Scientist: The target is the Pca regulon regulatory protein from Rhodobacterales: MQPEILTKDLSLTFMKGMTVLRAFDESHSQMSLAEIARLTNIERAAVRRLVLTLVHLGYVRKEENRYSLTPHVLVLGSGFLRGNQFGRLVQPIIELCARELGYSVSLAMRDGAAPVYVAQSSQQNARYTFGFTVGSHLSLLSTSMGRMLLAWGDEAWAQEMIETLPVERFTSETIIDRDQIAAEVRAIRLSGVSIVEGEFEAGAVGISVPVGPMGSADAALGVSEPMSEIAAEDYPRLTEILQRHAGQIANALR

The starting minibinder is: SRLMRRELYAFYYAWKRIMALGASDDDIREAIALYRDVLRRFPDQLTDDQIAEIHSFIRQLQALL

Here is the predicted structure of the unmutated complex.
């Protein structure tokens, strides 16, 4: 169990440094100090010191008046992906699952309020390359992966997320009513499978199953494809294949 | 409809899990309520066979209480 952490025990400078580092993403790959200060809501003088520290450490580089990440940030992710033999144990299972399904398969894990893809099969059918790669985030409230994590995760956490997260409308079919989202999550808790049609991307279906035991699962395994590629009559077959491989992944991660 | 089929499929899995693994009385009652809601919401879309199957699942779940 985690020890109690008091606000007075926190390093505010380190938190701000991490906030600056996390500000870099697909939409903000190169930024000036002024842009970083606006994005992070950190005082400009402090931003300058934090950014120069990150440059000194080799995680950020300066070109003219703009700053960007260096490849050194990938070393941080390597520790997770290679730690506990994650890549060696999980990736082969994902590849076999994708081969049996005939579709690309992804594994997502909870990362606070946003699930993150942590593994994906290497088989590419070109149809599903919407920028969802390892390290990409996806909606907790409106995707099959997100709702699966809510249903199989800690109940108090799931309730908090449903009540407090901003609800975004991605398509005309997106469920935006919080009581209705909660009802969807409760049904998934009973069934052990999450099927979301057209709510995150028009004309697409996501099917996800949990990885790990109810109440504490931090991962989900699933597929996302155009509904034209997956008939509703195939959902049982896809679910059973996903469930079997999800069990193997859960065992491998013990 | 596609919505009805998706719900019937998901609720079939709820029944399957409960029969195989057991569940609390509250979860069993919730599953029964979900099936009854399908009967109420889609009365003109369900076939006689589907209606009979839903009633059979409800009876099986009730027997666990």
């Amino acid at each position: 169990m985690q020890p109690e952490i008091l606000t007075k025990d926190l390093s505010l400078t380190f938190m701000k440094g991490m906030t600056v580092l996390r500000a870099f993403d697909e939409s903000h790959s190169q930024m000036s100090l002024a842009e970083i200060a606006r994005l992070t809501n950190i005082e400009r003088a402090a931003v300058r010191r934090l950014v120069l520290t990150l440059v000194h450490l080799g995680y950020v580089r300066k070109e003219e008046n703009r700053y960007s990440l260096t490849p050194h940030v990938l070393v941080l992710g390597s520790g997770f992906l290679r730690g506990n033999q994650f890549g060696r144990l999980v990736q082969p299972i994902i590849e076999l699952c994708a081969r049996e399904l005939g579709y690309s398969v992804s594994l997502a894990m909870r990362d606070g309020a946003a699930p993150v893809y942590v593994a994906q099969s290497s088989q590419q059918n070109a149809r599903y390359t919407f920028g969802f790669t390892v390290g990409s985030h996806l909606s907790l409230l409106s995707t099959s992966m997100g709702r699966m994590l809510l249903a199989w995760g800690d109940e108090a956490w799931a309730q908090e997320m449903i009540e407090t997260l901003p609800v975004e409308r991605f398509t005309s079919e997106t469920i935006i009513d919080r009581d209705q989202i909660a009802a969807e999550v409760r049904a998934i808790r009973l069934s052990g499978v999450s099927i979301v049609e057209g709510e995150f991307e028009a004309g697409a279906v996501g099917i996800s199953v949990p990885v790990g035991p109810m109440g504490s699962a931090d991962a989900a395994l699933g597929v996302s494809e155009p509904m034209s590629e997956i008939a509703a009559e195939d959902y049982p077959r896809l679910t059973e294949i996903l469930q079997r491989h999800a069990g193997q992944i859960a065992n491998a991660l013990r | 409809s596609r919505l009805m089929r998706r719900e019937l499929y998901a609720f079939y899995y709820a029944w399957k899990r409960i029969m195989a693994l057991g569940a609390s009385d509250d979860d069993i009652r919730e599953a029964i309520a979900l099936y009854r809601d399908v009967l109420r919401r889609f009365p003109d879309q369900l076939t006689d066979d589907q209606i009979a199957e839903i009633h059979s699942f409800i009876r099986q779940l009730q027997a666990l209480l």

All structures and binding outcomes here are predictions, with no affinity measurements behind them.

What happens when the binder changes arginine 5 to lysine and glutamate 7 to lysine?

Colleague: That candidate ranks far better and becomes the running best. On the binder's first helix, Lys5 keeps the salt bridge to target Glu233 and adds contact with target Ala232. Glu7 sits near the target's like-charged Glu184, so lysine probably relieves repulsion, though the two substitutions aren't tested separately.

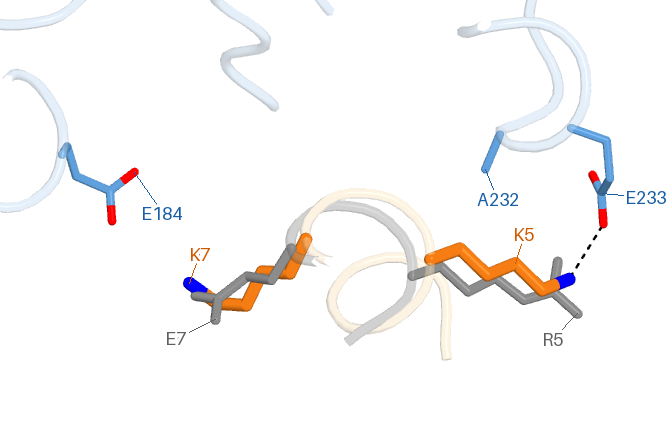
Arginine 5 to lysine and glutamate 7 to lysine, with old side chains gray, new ones orange, and target Glu184, Ala232 and Glu233 blue. The close-ups each come from a single predicted structure, whose polar contacts are dashed; some don't hold up in repeat predictions, and the text doesn't count them.

Scientist: What about alanine 10 to aspartate with aspartate 27 to isoleucine?

Colleague: It ranks far worse. Ala10 only grazes target Ser191, while Asp27, on the second helix, rests against target Leu190. The candidate can't be placed reliably, so its contacts are unknown. A charge near the target's nonpolar Val193 may be costly.

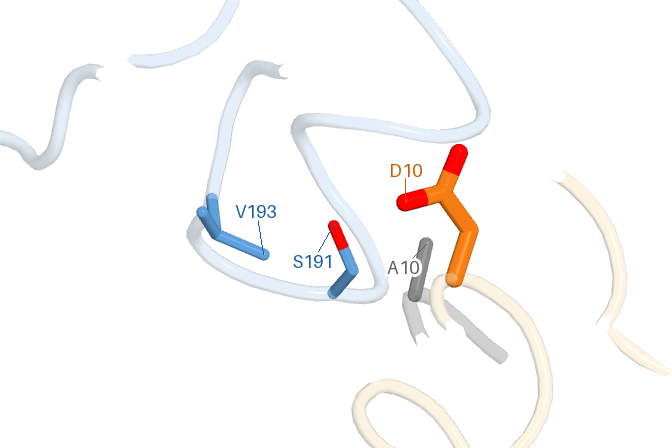
Alanine 10 to aspartate, beside target Ser191 and Val193.

Scientist: And tyrosine 9 to glutamate, arginine 17 to lysine and aspartate 27 to glutamate?

Colleague: The modelled interaction gets much weaker, with no dependable bound arrangement. In the running best, Tyr9 lies against target Tyr235 and Pro236, and Arg17 reaches target Trp152 and hydrogen-bonds to the target backbone. Disturbing either could matter.

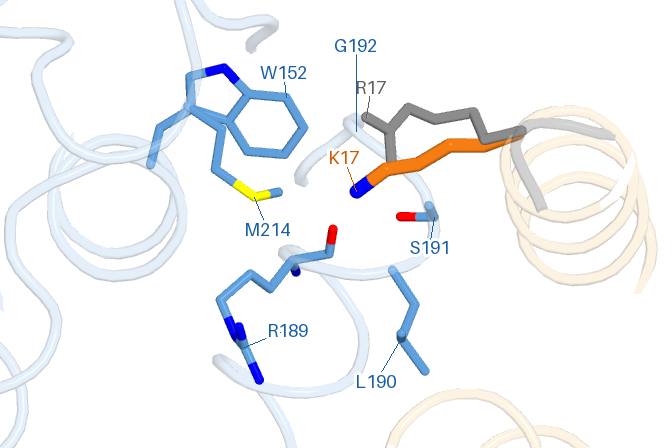
Arginine 17 to lysine, overlaid on the earlier design's pose, with target Trp152, Arg189, Leu190 and Ser191.

Scientist: How does serine 24 to proline fare?

Colleague: The ranking is essentially unchanged, so serine stays. Neither residue makes lasting contact with the target from this binder loop.

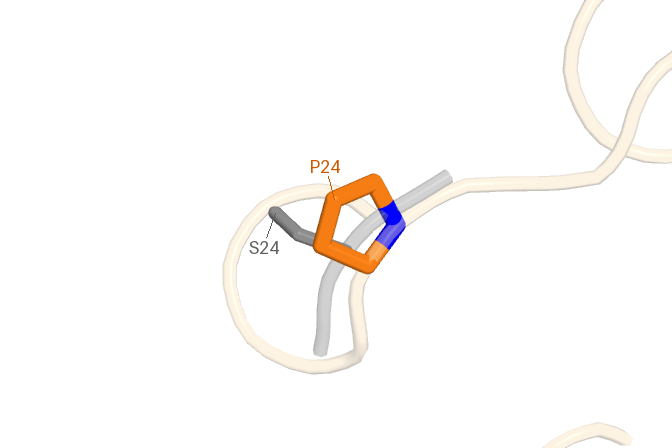
Serine 24 to proline, with no target residue close enough to show.

Scientist: Suppose we change arginine 2 to tyrosine and alanine 31 to valine?

Colleague: That ranks far worse. Binder Arg2 forms a salt bridge with target Glu197 and hydrogen-bonds to the target's Tyr235 and Ile230 backbone, while binder Ala31 just brushes target Leu190. Tyrosine cannot supply that charge, but without a trustworthy pose the cause remains uncertain.

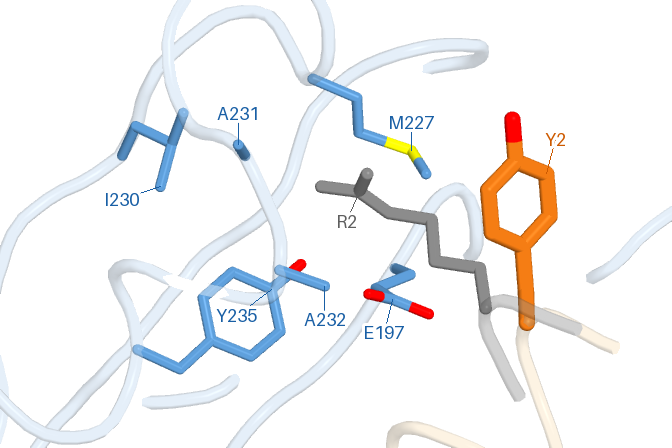
Arginine 2 to tyrosine, among target Glu197, Met227, Ile230 and Tyr235.

Scientist: What does tyrosine 13 to methionine do?

Colleague: The modelled interaction gets much stronger, making this the running best. Tyr13 touches target Ser191, Val193, Pro236 and Thr239, whereas methionine keeps only Ser191. However, binder Tyr9 now meets target Ile195 and hydrogen-bonds to Thr239, giving up target Ala232 and Glu233. The flexible methionine may leave its neighbour room to settle.

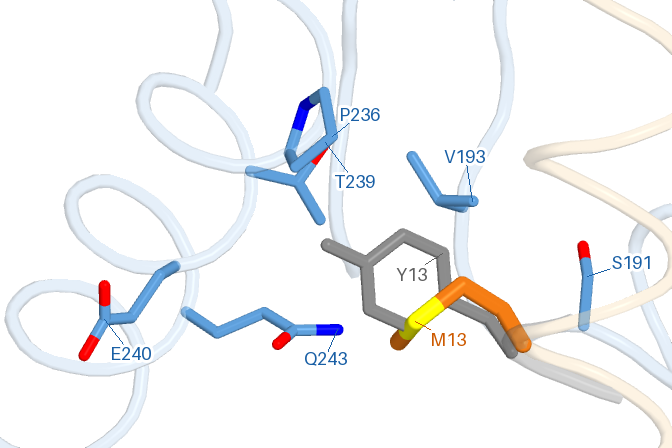
Tyrosine 13 to methionine, with target Ser191, Val193, Pro236 and Thr239.

Scientist: How about alanine 10 to leucine, phenylalanine 11 to alanine and phenylalanine 57 to asparagine?

Colleague: This ranks better, and all three carry forward. Leu10 reaches the target's Val193 and Ile195, a nonpolar patch that alanine misses, and binder Lys7 gains a salt bridge to target Glu184. Positions 11 and 57 have no persistent target contact before or after, so leucine is the likeliest contributor, though it isn't isolated.

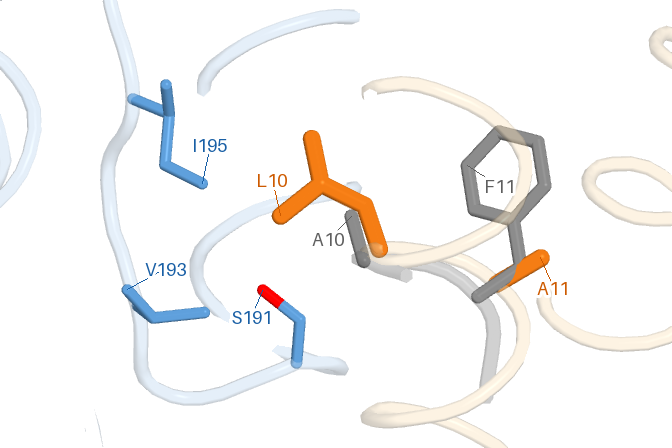
Alanine 10 to leucine and phenylalanine 11 to alanine, with target Ser191, Val193 and Ile195.

Scientist: And tyrosine 9 to isoleucine with methionine 13 to valine?

Colleague: Against the new running best, it ranks far worse. Ile9 still meets target Tyr235 and Pro236 but loses Ile195 and the hydrogen bond to Thr239. Val13 retains target Ser191, while binder Arg17 loses its backbone hydrogen bond. Both replacements branch near the backbone, which may also destabilize the helix.

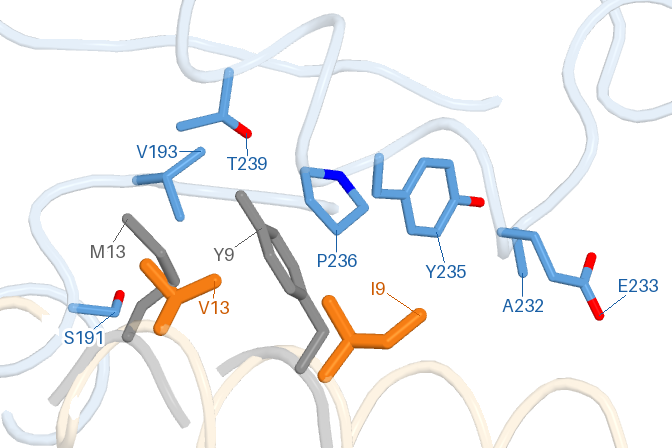
Tyrosine 9 to isoleucine and methionine 13 to valine, with target Ser191, Tyr235, Pro236 and Thr239.

Scientist: What comes of arginine 6 to asparagine, arginine 17 to alanine and glutamate 30 to glutamine?

Colleague: The modelled interaction gets weaker. Asn6 trades salt bridges with target Glu184 and Glu197 for hydrogen bonds to Glu197 and the target's Ile195 backbone. Ala17 cannot reach target Trp152, and Gln30 loses the salt bridge to target Arg186. The new hydrogen bonds apparently don't compensate.

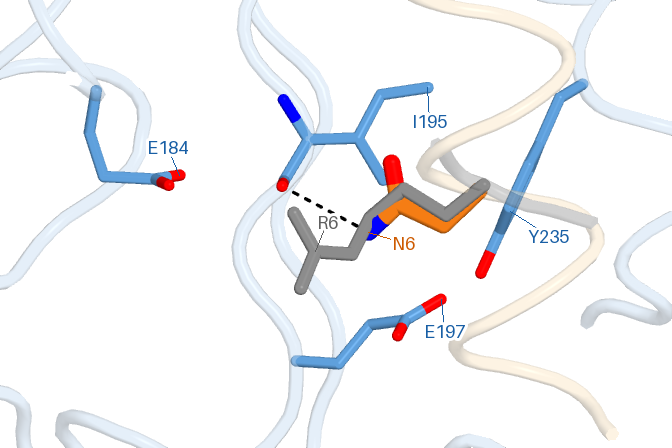
Arginine 6 to asparagine, near target Glu184, Ile195 and Glu197.

Scientist: What about tyrosine 9 to phenylalanine?

Colleague: It ranks about level, and tyrosine stays. Phenylalanine preserves the contacts with target Ile195, Tyr235 and Pro236, and touches Thr239 without hydrogen-bonding. That suggests the ring matters more than the hydroxyl.

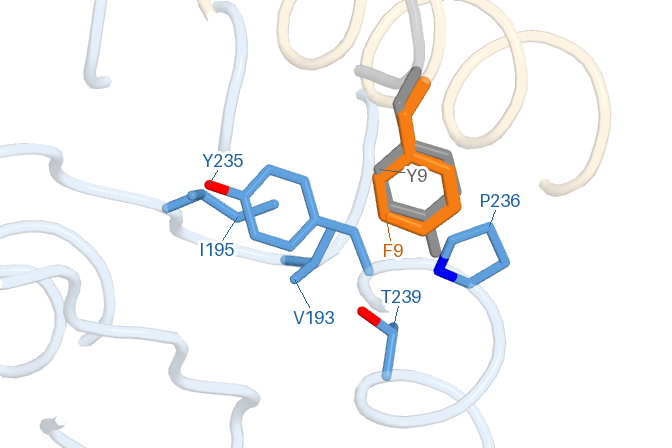
Tyrosine 9 to phenylalanine, with target Ile195, Tyr235, Pro236 and Thr239.

Scientist: And lysine 5 to histidine with glutamate 30 to aspartate?

Colleague: There is little change in rank, and neither is kept. His5 loses the salt bridge to target Glu233, the shorter Asp30 loses the one to target Arg186, and binder Arg2 loses its bridge to target Glu197. The contacts don't explain why this costs so little.

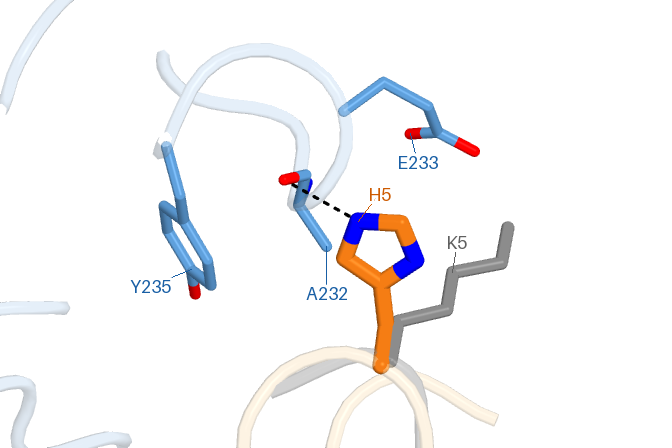
Lysine 5 to histidine, beside target Ala232, Glu233 and Tyr235.

Scientist: How do lysine 5 to methionine, alanine 14 to leucine and arginine 17 to serine fare?

Colleague: Together they rank far worse. Met5 stays against target Glu233 without pairing charges, and Leu14 adds target Ala187 and Ser191 to the existing Leu190 contact. Ser17 keeps the backbone hydrogen bond but leaves target Trp152 and Ser191, hinting that arginine's length matters. Binder Arg2 and Arg6 also lose charge pairings.

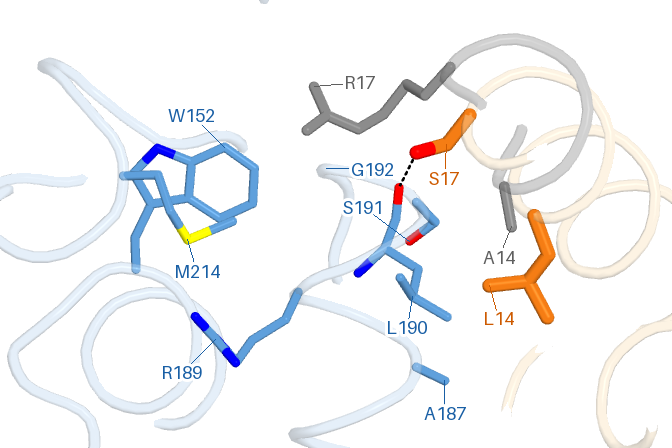
Arginine 17 to serine and alanine 14 to leucine, with target Trp152, Ala187, Leu190 and Ser191.

Scientist: Suppose it's methionine 13 to leucine and arginine 17 to proline?

Colleague: The modelled interaction gets much weaker. Leu13 touches target Ser191 as methionine does, but Pro17 loses target Trp152, Ser191 and the hydrogen bond to Leu190. Proline also lacks the backbone hydrogen a helix needs, so it may distort the binder.

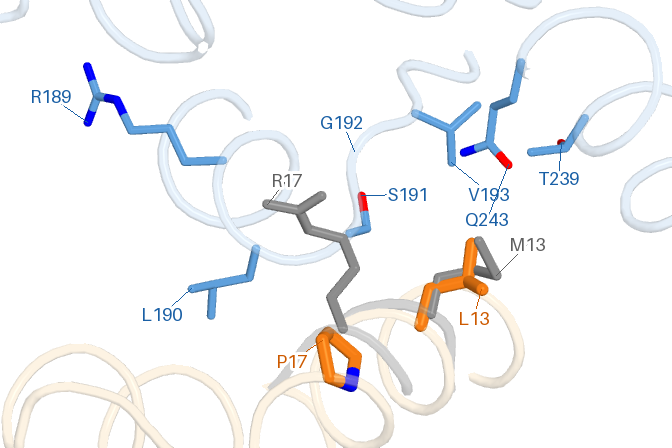
Methionine 13 to leucine and arginine 17 to proline, near target Leu190, Ser191 and Val193.

Scientist: What about arginine 6, lysine 7 and arginine 17, each to histidine?

Colleague: That candidate ranks far worse. His6 makes hydrogen bonds, but the salt bridges to target Glu184 and Glu197 disappear, and His7 scarcely reaches Glu184. His17 holds the target's Leu190 backbone but loses Trp152 and Ser191. Shorter and mostly neutral, histidine is probably a poor stand-in here.

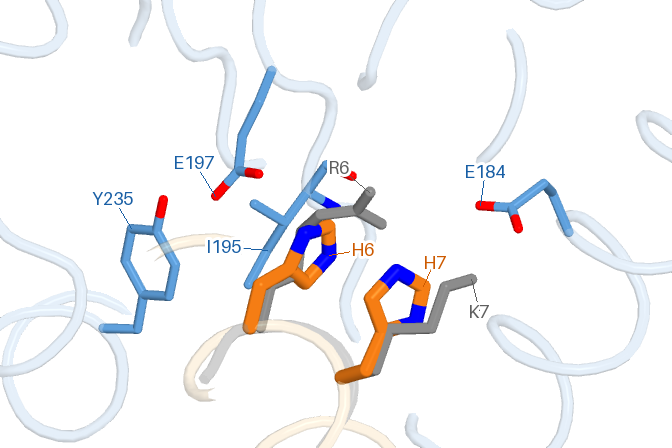
Arginine 6 to histidine and lysine 7 to histidine, with target Glu184, Ile195, Glu197 and Tyr235.

Scientist: And arginine 2 to histidine with tyrosine 9 to isoleucine?

Colleague: It ranks worse. His2 retains only target Met227, giving up arginine's salt bridge and hydrogen bonds. Ile9 gains target Ala232 but again loses Ile195 and Thr239. Either substitution could be responsible.

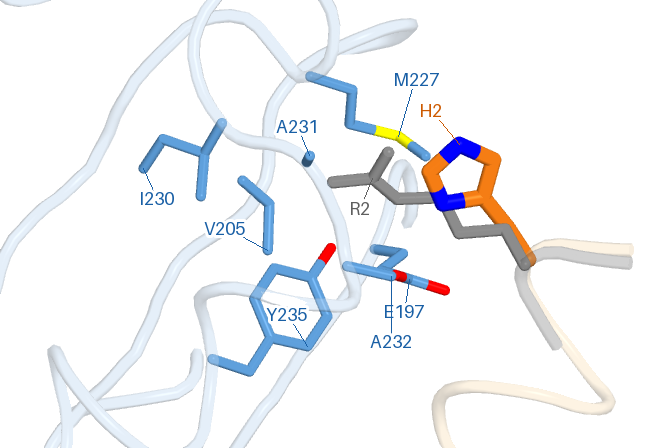
Arginine 2 to histidine, among target Glu197, Met227, Ile230 and Tyr235.

Scientist: Which design comes out best overall?

Colleague: The one carrying Lys5, Lys7, Leu10, Ala11, Met13 and Asn57. It ranks far better than the start, and its interface is predicted with confidence: SRLMKRKLYLAYMAWKRIMALGASDDDIREAIALYRDVLRRFPDQLTDDQIAEIHSNIRQLQALL

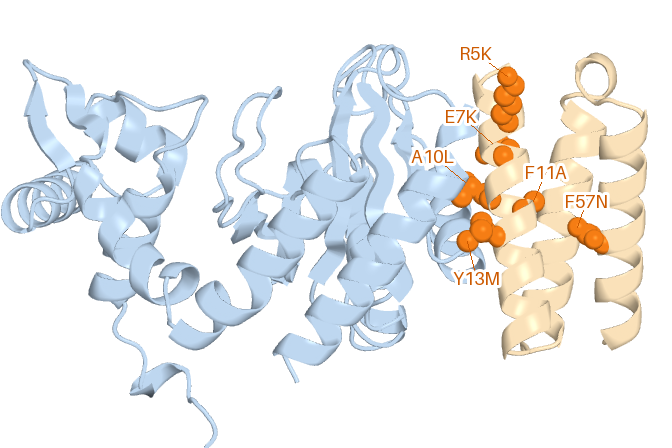
The final complex, with the target pale blue, the binder pale orange and side chains that differ from the start as orange spheres.

Scientist: So what does this target want from a binder?

Colleague: The predictions favor a first helix with long, positive side chains at positions 2, 6 and 7, facing target Glu197 and Glu184. They favor an aromatic ring at 9 against target Tyr235 and Pro236, probably leucine at 10 against target Val193 and Ile195, and methionine over tyrosine at 13. Arginine at 17 appears valuable for reaching target Trp152: every candidate replacing it ranks lower, though always with other substitutions present.

The binder's second helix rests on target Ala187 and Leu190, and the salt bridges from binder positions 5 and 30 seem dispensable. Judging from combined substitutions, avoid acidic residues at 7, 9 and 10, isoleucine at 9, shorter side chains at 2, 6 and 17, and proline within the contact helix.